Biochemist: The target is a quercetin dioxygenase-like cupin family protein from Kribbella shirazensis: MTDVATRAFGERMDLESALPAVIRALPAASSVVTAHKLKAAGCDVLFVAAAAGTELPRHDHDTQNATVIISGGMVLVTDQGERRYGPGEWYQTRPGEMHALRFDADTVQIELRFVQP

The starting design is a 92-residue minibinder: MSEEERRERRIRRYLRFAAALYRTLREALIDEEEFEEDEDEGLLEEIIDEAFEEMFEELREEVGDDEEAAERLLERFRRRLRRLLRERRRRQ

Backbone model:
């Protein structure tokens, strides 16, 4: 366990320890980032940790997705341009919207995937 | 309010709840230096699953003040987590 003084001095957390152990026990959902998935009625909930420099290539999906940044940050790239999202900020991607992601810091985020109504 | 605006407001509420729940869980586990993941892992997973299921059910219905509903759900989660940690301490 990292003591309080070490965390206050700006030591970077290991990506595996960025998610609580109980969340890491949920089924793994990605080979590119650390992601664990909880299936709830009408919505999948993904808990994601991604290393700085990670990029997800341009893609779309048939679900309505929404993401909030807990720590770190990333750039969302769409046909409308690029926008960075940091802690407390959120974005959504609609079915069929092409997008790509670049993580510019070690990032923890939560993604909701809404199953079609 | 348009249907799109209602949808975006609902999504934002779900995200705020999910973020708050995650922070609550993370802070509780950091404060418990002797947490042994194997012993309590299944019970914590069940509590988290239940909290998210209750969150989606209650917030989806949107009865009354949805911010107050989210706080009630978070307080229930906190109480169950505290009970679990208290029971661990008694076994030690």
């Amino acid at each position: 366990m990292t003591d309080v003084a070490t965390r206050a001095f700006g030591e970077r957390m290991d990506l595996e320890s960025a998610l609580p152990a109980v969340i890491r026990a949920l089924p793994a959902a990605s080979s590119v980032v650390t992601a664990h998935k909880l299936k709830a009625a009408g919505c999948d909930v993904l808990f994601v940790a991604a290393a700085a420099g990670t990029e997800l290539p341009r893609h779309d999906h048939d679900t309505q997705n929404a993401t909030v940044i807990i720590s770190g940050g990333m750039v969302l790239v769409t046909d409308q341009g690029e926008r960075r999202y940091g802690p407390g900020e959120w974005y959504q991607t609609r079915p069929g919207e092409m997008h790509a992601l670049r993580f510019d810091a070690d990032t923890v985020q939560i993604e909701l995937r809404f199953v079609q109504p | 309010m348009s249907e799109e605006e209602r949808r975006e407001r609902r999504i934002r509420r779900y995200l705020r709840f999910a973020a708050a729940l995650y922070r609550t869980l993370r802070e509780a586990l950091i404060d418990e230096e002797e947490f042994e993941e194997d012993e309590d892992e299944g019970l914590l997973e069940e509590i988290i699953d239940e909290a998210f299921e209750e969150m989606f059910e209650e917030l989806r219905e949107e009865v009354g003040d949805d911010e107050e509903a989210a706080e009630r759900l978070l307080e229930r989660f906190r109480r169950r987590l505290r009970r679990l940690l208290r029971e661990r301490r008694r076994r030690q």

Where do they meet?

Structural biologist: All structures and outcomes here are computed predictions, untested by experiment. Two binder helices cover a largely hydrophobic site. The first reaches target strand residues including Trp90, Ile110, Leu112 and Phe114, and the second reaches Leu38, Val45 and Phe47. Both touch the target's helical stretch around Val22. Each round is compared with the baseline, the best design so far.

Biochemist: Would the p.Leu15Lys variant outcompete the starting design for the target?

Structural biologist: No, it is predicted to lose by a wide margin. Leu15, on the first helix, nestles among target Ala66, Thr67, Val68, Trp90 and Leu112. With lysine, no reliable pose emerges, probably because burying a charge in that greasy patch is costly.

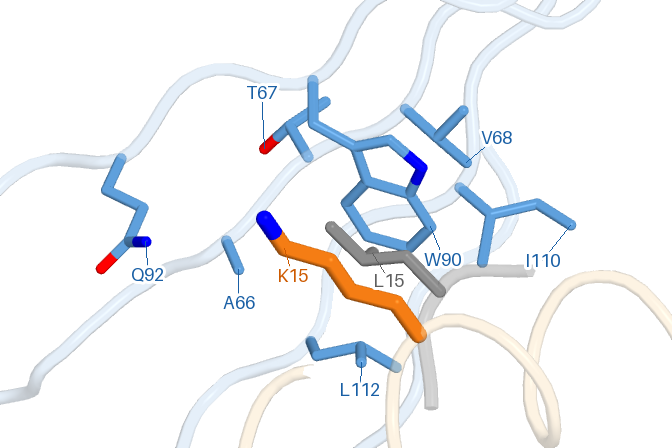
p.Leu15Lys by target Val68, Trp90 and Leu112, with the old side chain gray, the new one orange and target residues blue. The close-ups each come from a single predicted structure, whose polar contacts are dashed; some don't hold up in repeat predictions, and the text doesn't count them.

Biochemist: Does p.Phe52Arg hurt or help binding?

Structural biologist: It is predicted to hurt. Phe52, on the second helix, covers target Leu38, Val45 and Phe47, while the arginine variant has no dependable placement. A charged group is presumably a poor substitute for a ring on that nonpolar surface.

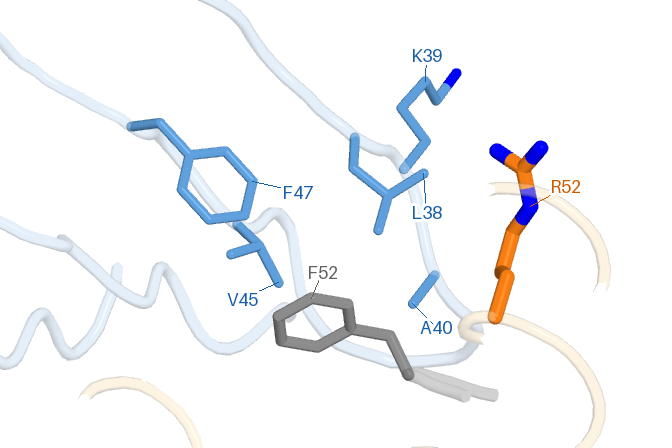
p.Phe52Arg, overlaid on the earlier pose, by target Leu38, Val45 and Phe47.

Biochemist: Does p.Glu33Gln favour binding or disfavour it?

Structural biologist: The prediction disfavours it. Glu33 lies in the binder's loop without any lasting target contact, yet removing its charge leaves the pose uncertain. The contacts don't explain this.

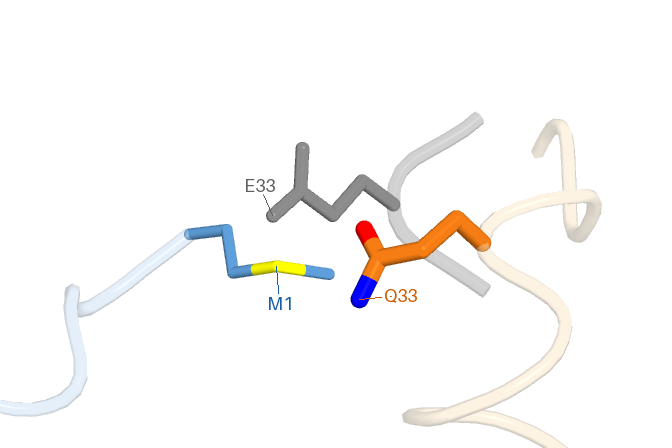
p.Glu33Gln, overlaid on the earlier pose, with target Met1.

Biochemist: Will the target be bound less tightly after p.Tyr14His with p.Leu25Phe?

Structural biologist: Yes, less tightly, as modelled. On the first helix, Tyr14 rests against target Phe114, and Leu25 against target Val22 and Ile23. The variant finds no convincing pose. Histidine offers less nonpolar surface and phenylalanine may be too bulky, but neither can be blamed individually.

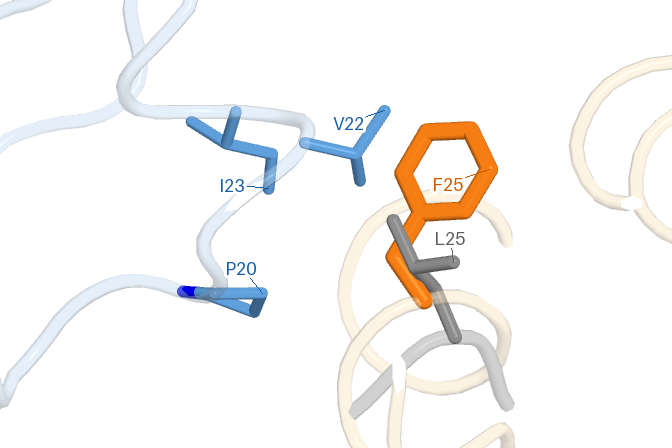
p.Leu25Phe beside target Pro20, Val22 and Ile23.

Biochemist: Does p.Leu25Ile with p.Leu29Glu improve complementarity at the interface?

Structural biologist: Yes, predicted binding improves greatly. Ile25 keeps target Val22 and Ile23 and adds Pro20, which binder loop residue 29 releases on becoming glutamate. Isoleucine's branching may fit better, and glutamate may suit an exposed loop, though their contributions can't be separated. Both enter the baseline.

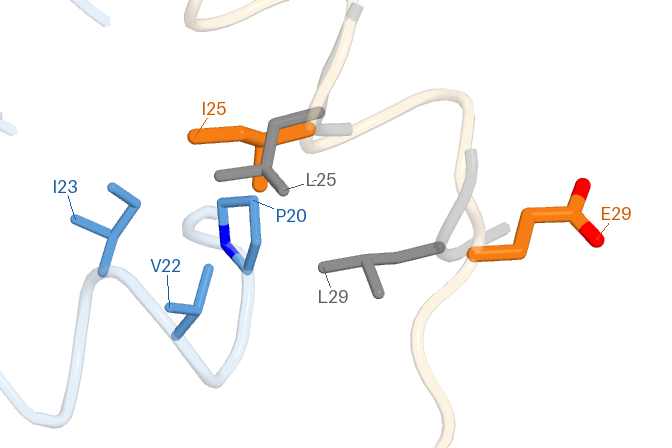
p.Leu25Ile and p.Leu29Glu with target Pro20, Val22 and Ile23.

Biochemist: Would you expect p.Tyr14Met with p.Ile48Leu to destabilise the complex?

Structural biologist: No, its predicted stability stays about the same. Met14 gives up target Phe114 and only grazes Leu112. On the second helix, Leu48 keeps isoleucine's contact with target Leu38 and adds Leu26. A loss and a gain may cancel, or both may matter little. Neither mutation is kept.

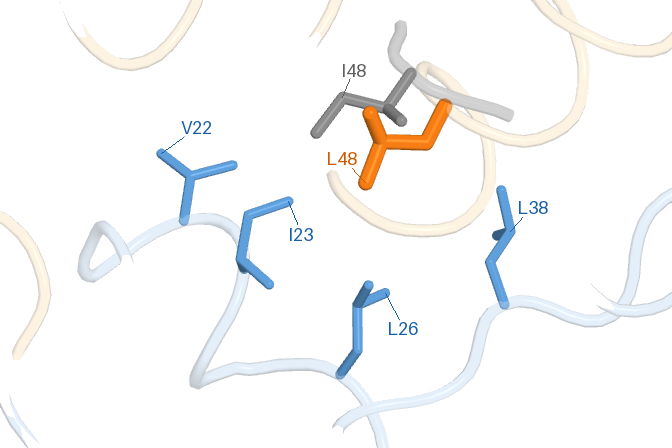
p.Ile48Leu near target Leu26 and Leu38.

Biochemist: Would p.Ala18Gly outcompete the baseline?

Structural biologist: No, it is expected to lose. The binder's Ala18 sets its methyl group against target Ile110, whereas glycine merely brushes Ile110 and Phe47. It probably leaves a gap, and may also loosen the first helix.

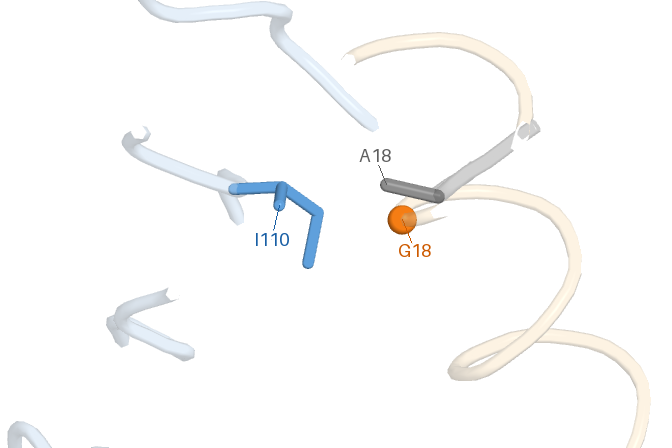
p.Ala18Gly next to target Ile110.

Biochemist: Is p.Ile30Arg a help or a hindrance?

Structural biologist: A hindrance, in the prediction. Ile30, in the loop, lightly touches target Val22, and arginine makes no persistent contact. Binder Glu29 gains a hydrogen bond to the backbone of target Ala21, apparently without compensating. The isoleucine may help shape the loop.

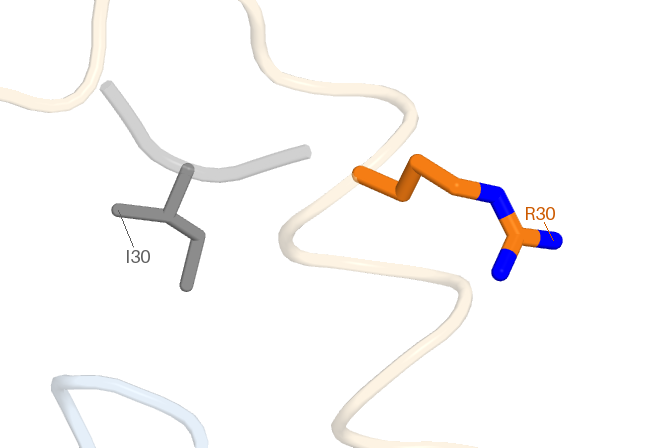
p.Ile30Arg, with the old binder overlaid on the new pose and no target residue close enough to draw.

Biochemist: Is binding favoured or disfavoured by p.Glu45Asp?

Structural biologist: It is computed to be disfavoured. Glu45, on the second helix, lies against target Leu26, which aspartate scarcely reaches. The charge is unchanged, so the missing methylene probably matters, perhaps along with aspartate's poorer helix-forming tendency.

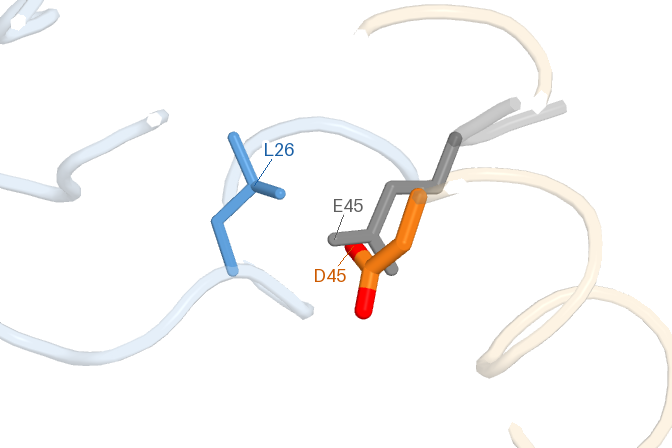
p.Glu45Asp beside target Leu26.

Biochemist: Will p.Asp49Thr loosen the hold on the target?

Structural biologist: No, the predicted hold is tighter. Asp49, on the second helix, touches target Leu38, and threonine reaches Ala40 as well. Binder Glu53 also gains contact with target Ala41, including a hydrogen bond to its backbone. An uncharged side chain with a methyl group plausibly suits these nonpolar neighbours better. Thr49 joins the baseline.

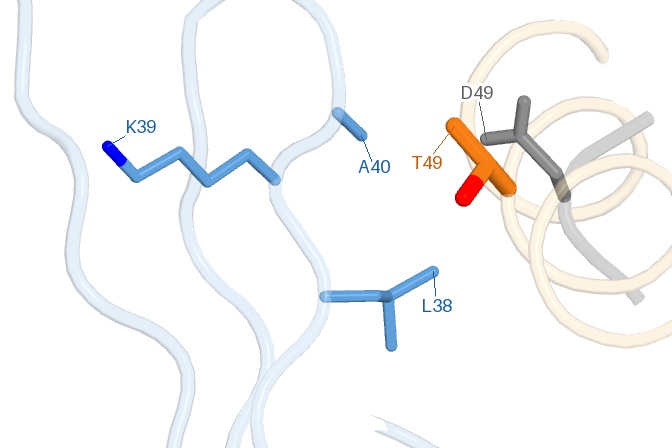
p.Asp49Thr by target Leu38, Lys39 and Ala40.

Biochemist: Does p.Ile48Thr make the surfaces more complementary?

Structural biologist: No, modelled binding worsens. Threonine still touches target Leu38, as isoleucine does, but the binder's neighbouring Thr49 loses that contact. Position 48 seems to need a larger, more hydrophobic side chain.

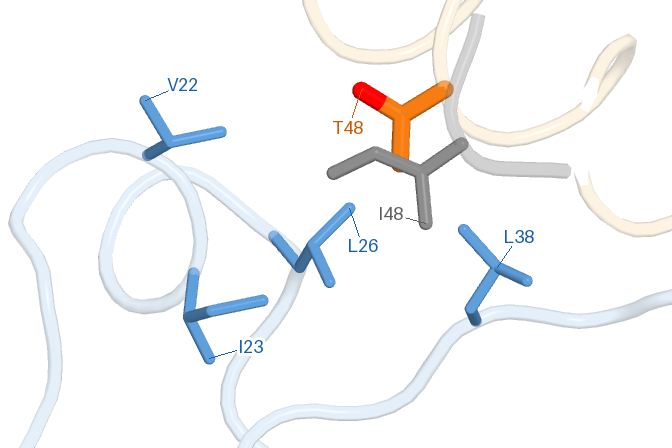
p.Ile48Thr near target Val22, Ile23, Leu26 and Leu38.

Biochemist: Should p.Tyr14Ile destabilise the complex?

Structural biologist: No, stability is predicted to be much the same. Isoleucine keeps target Phe114 and adds Leu112, so a ring appears dispensable here. Elsewhere, binder Glu8 and Glu37 gain contact with target Trp90 and Ala21 respectively, while binder Glu32 loses a salt bridge to target Arg24. The baseline keeps Tyr14.

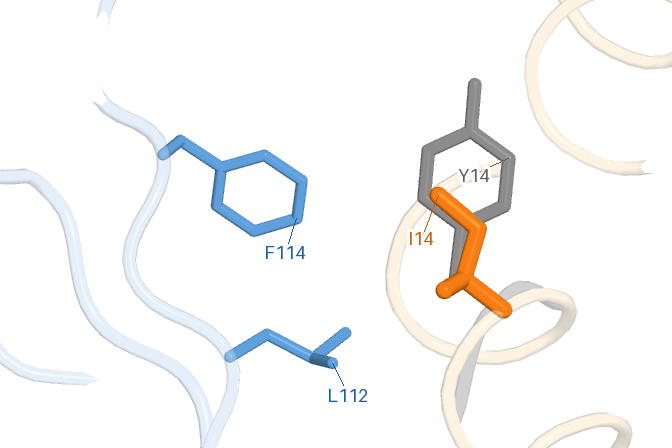
p.Tyr14Ile beside target Leu112 and Phe114.

Biochemist: Would p.Glu36Met beat the baseline in competition for the target?

Structural biologist: Yes, the prediction says it plausibly would. Neither residue at this loop position makes steady target contact. Binder Glu8 gains contact with target Trp90, but it also does so in the previous round without net benefit, so the contacts leave the gain unexplained. Met36 is carried forward.

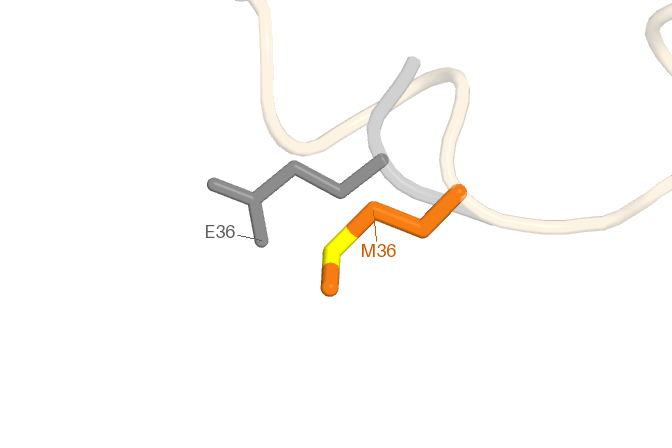
p.Glu36Met, with no target residue close enough to draw.

Biochemist: Does p.Leu44Phe with p.Glu45Arg hurt or help?

Structural biologist: Neither, as computed. On the second helix, Phe44 touches target Val22 just as leucine does. Arg45 keeps target Leu26 and trades Pro27 for Leu38. Binder Thr49 loses Leu38, while binder Tyr22 gains target Leu19. Tolerating this charge reversal fits the idea that length matters more than charge at 45, though the pairing leaves doubt. The baseline stands.

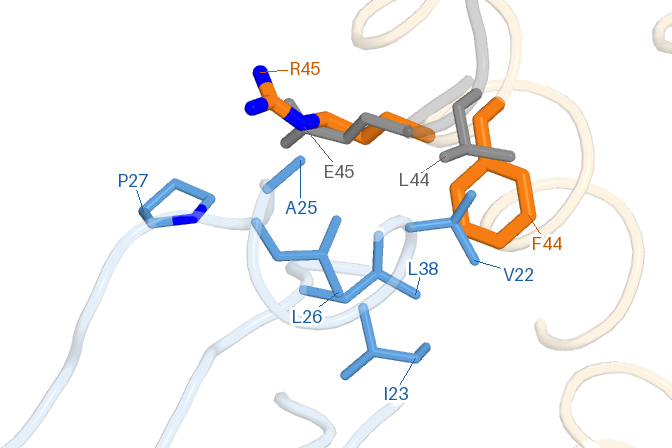
p.Leu44Phe and p.Glu45Arg near target Val22, Leu26, Pro27 and Leu38.

Biochemist: Does p.Tyr14Arg work for or against binding?

Structural biologist: Against it, by prediction. Arginine still touches target Phe114, and the result is worse even though binder Arg7 no longer sits near the like charge of target Arg94. With isoleucine tolerated, I infer that position 14 prefers a hydrophobic side chain.

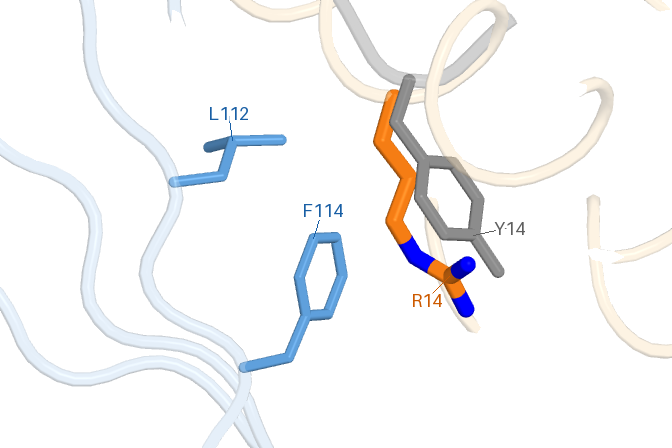
p.Tyr14Arg beside target Leu112 and Phe114.

Biochemist: Will binding be less tight after p.Ala18Arg with p.Leu44Ala?

Structural biologist: Yes, it is predicted to be far weaker. Binder Ala18 ordinarily meets target Ile110, and Leu44 meets target Val22, but this variant has no trustworthy pose. Arginine may crowd a tight nonpolar spot while alanine strips away packing, and either or both could be responsible.

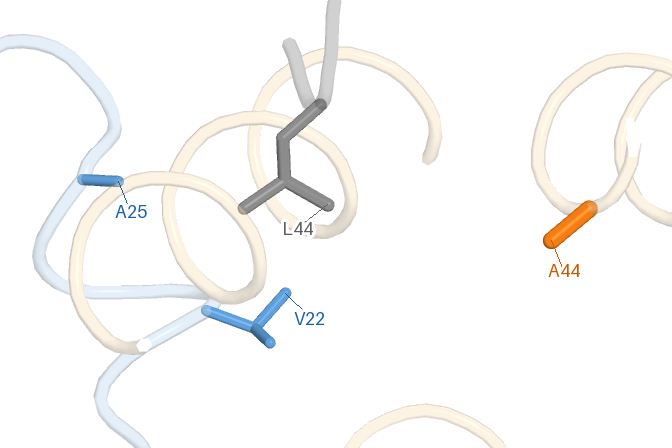
p.Leu44Ala, overlaid on the earlier pose, by target Val22 and Ala25.

Biochemist: Which design comes out best overall?

Structural biologist: The one carrying p.Leu25Ile, p.Leu29Glu, p.Glu36Met and p.Asp49Thr. It is predicted to bind far better than the start, with a confidently modelled interface.

Its sequence is: MSEEERRERRIRRYLRFAAALYRTIREAEIDEEEFMEDEDEGLLEEIITEAFEEMFEELREEVGDDEEAAERLLERFRRRLRRLLRERRRRQ

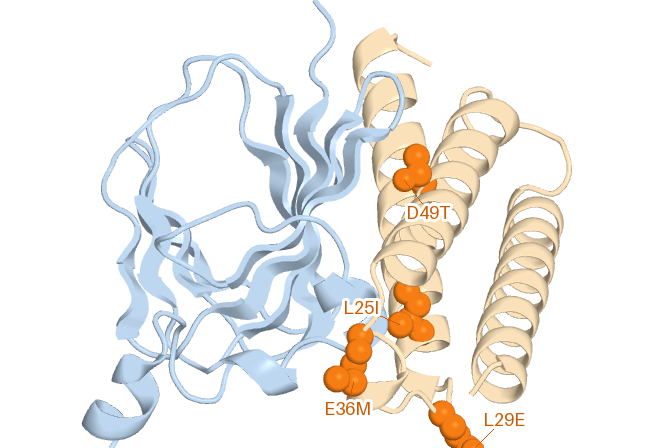
The whole final complex, target pale blue and binder pale orange, with side chains that differ from the start as orange spheres.

Biochemist: So what does this target want from a binder?

Structural biologist: The predictions favour well-fitted hydrophobic packing from both helices. On the first, they favour leucine at 15 against target Val68, Trp90 and Leu112, alanine at 18 against Ile110, and tyrosine or isoleucine at 14 against Phe114. Ile25 against target Pro20, Val22 and Ile23 is favoured together with Glu29. Binder Tyr22 also lies against target Phe47, Ile70 and Ile110, but is never varied.

On the second helix, they favour phenylalanine at 52 over target Leu38, Val45 and Phe47, sizeable hydrophobic residues at 44 and 48, a long side chain at 45, and threonine over aspartate at 49. In the binder's loop they prefer Ile30, Glu33 and Met36, for reasons the contacts leave largely open. They argue against positive charge at 14, 15, 30 or 52, and against smaller side chains at 18, 45 or 48.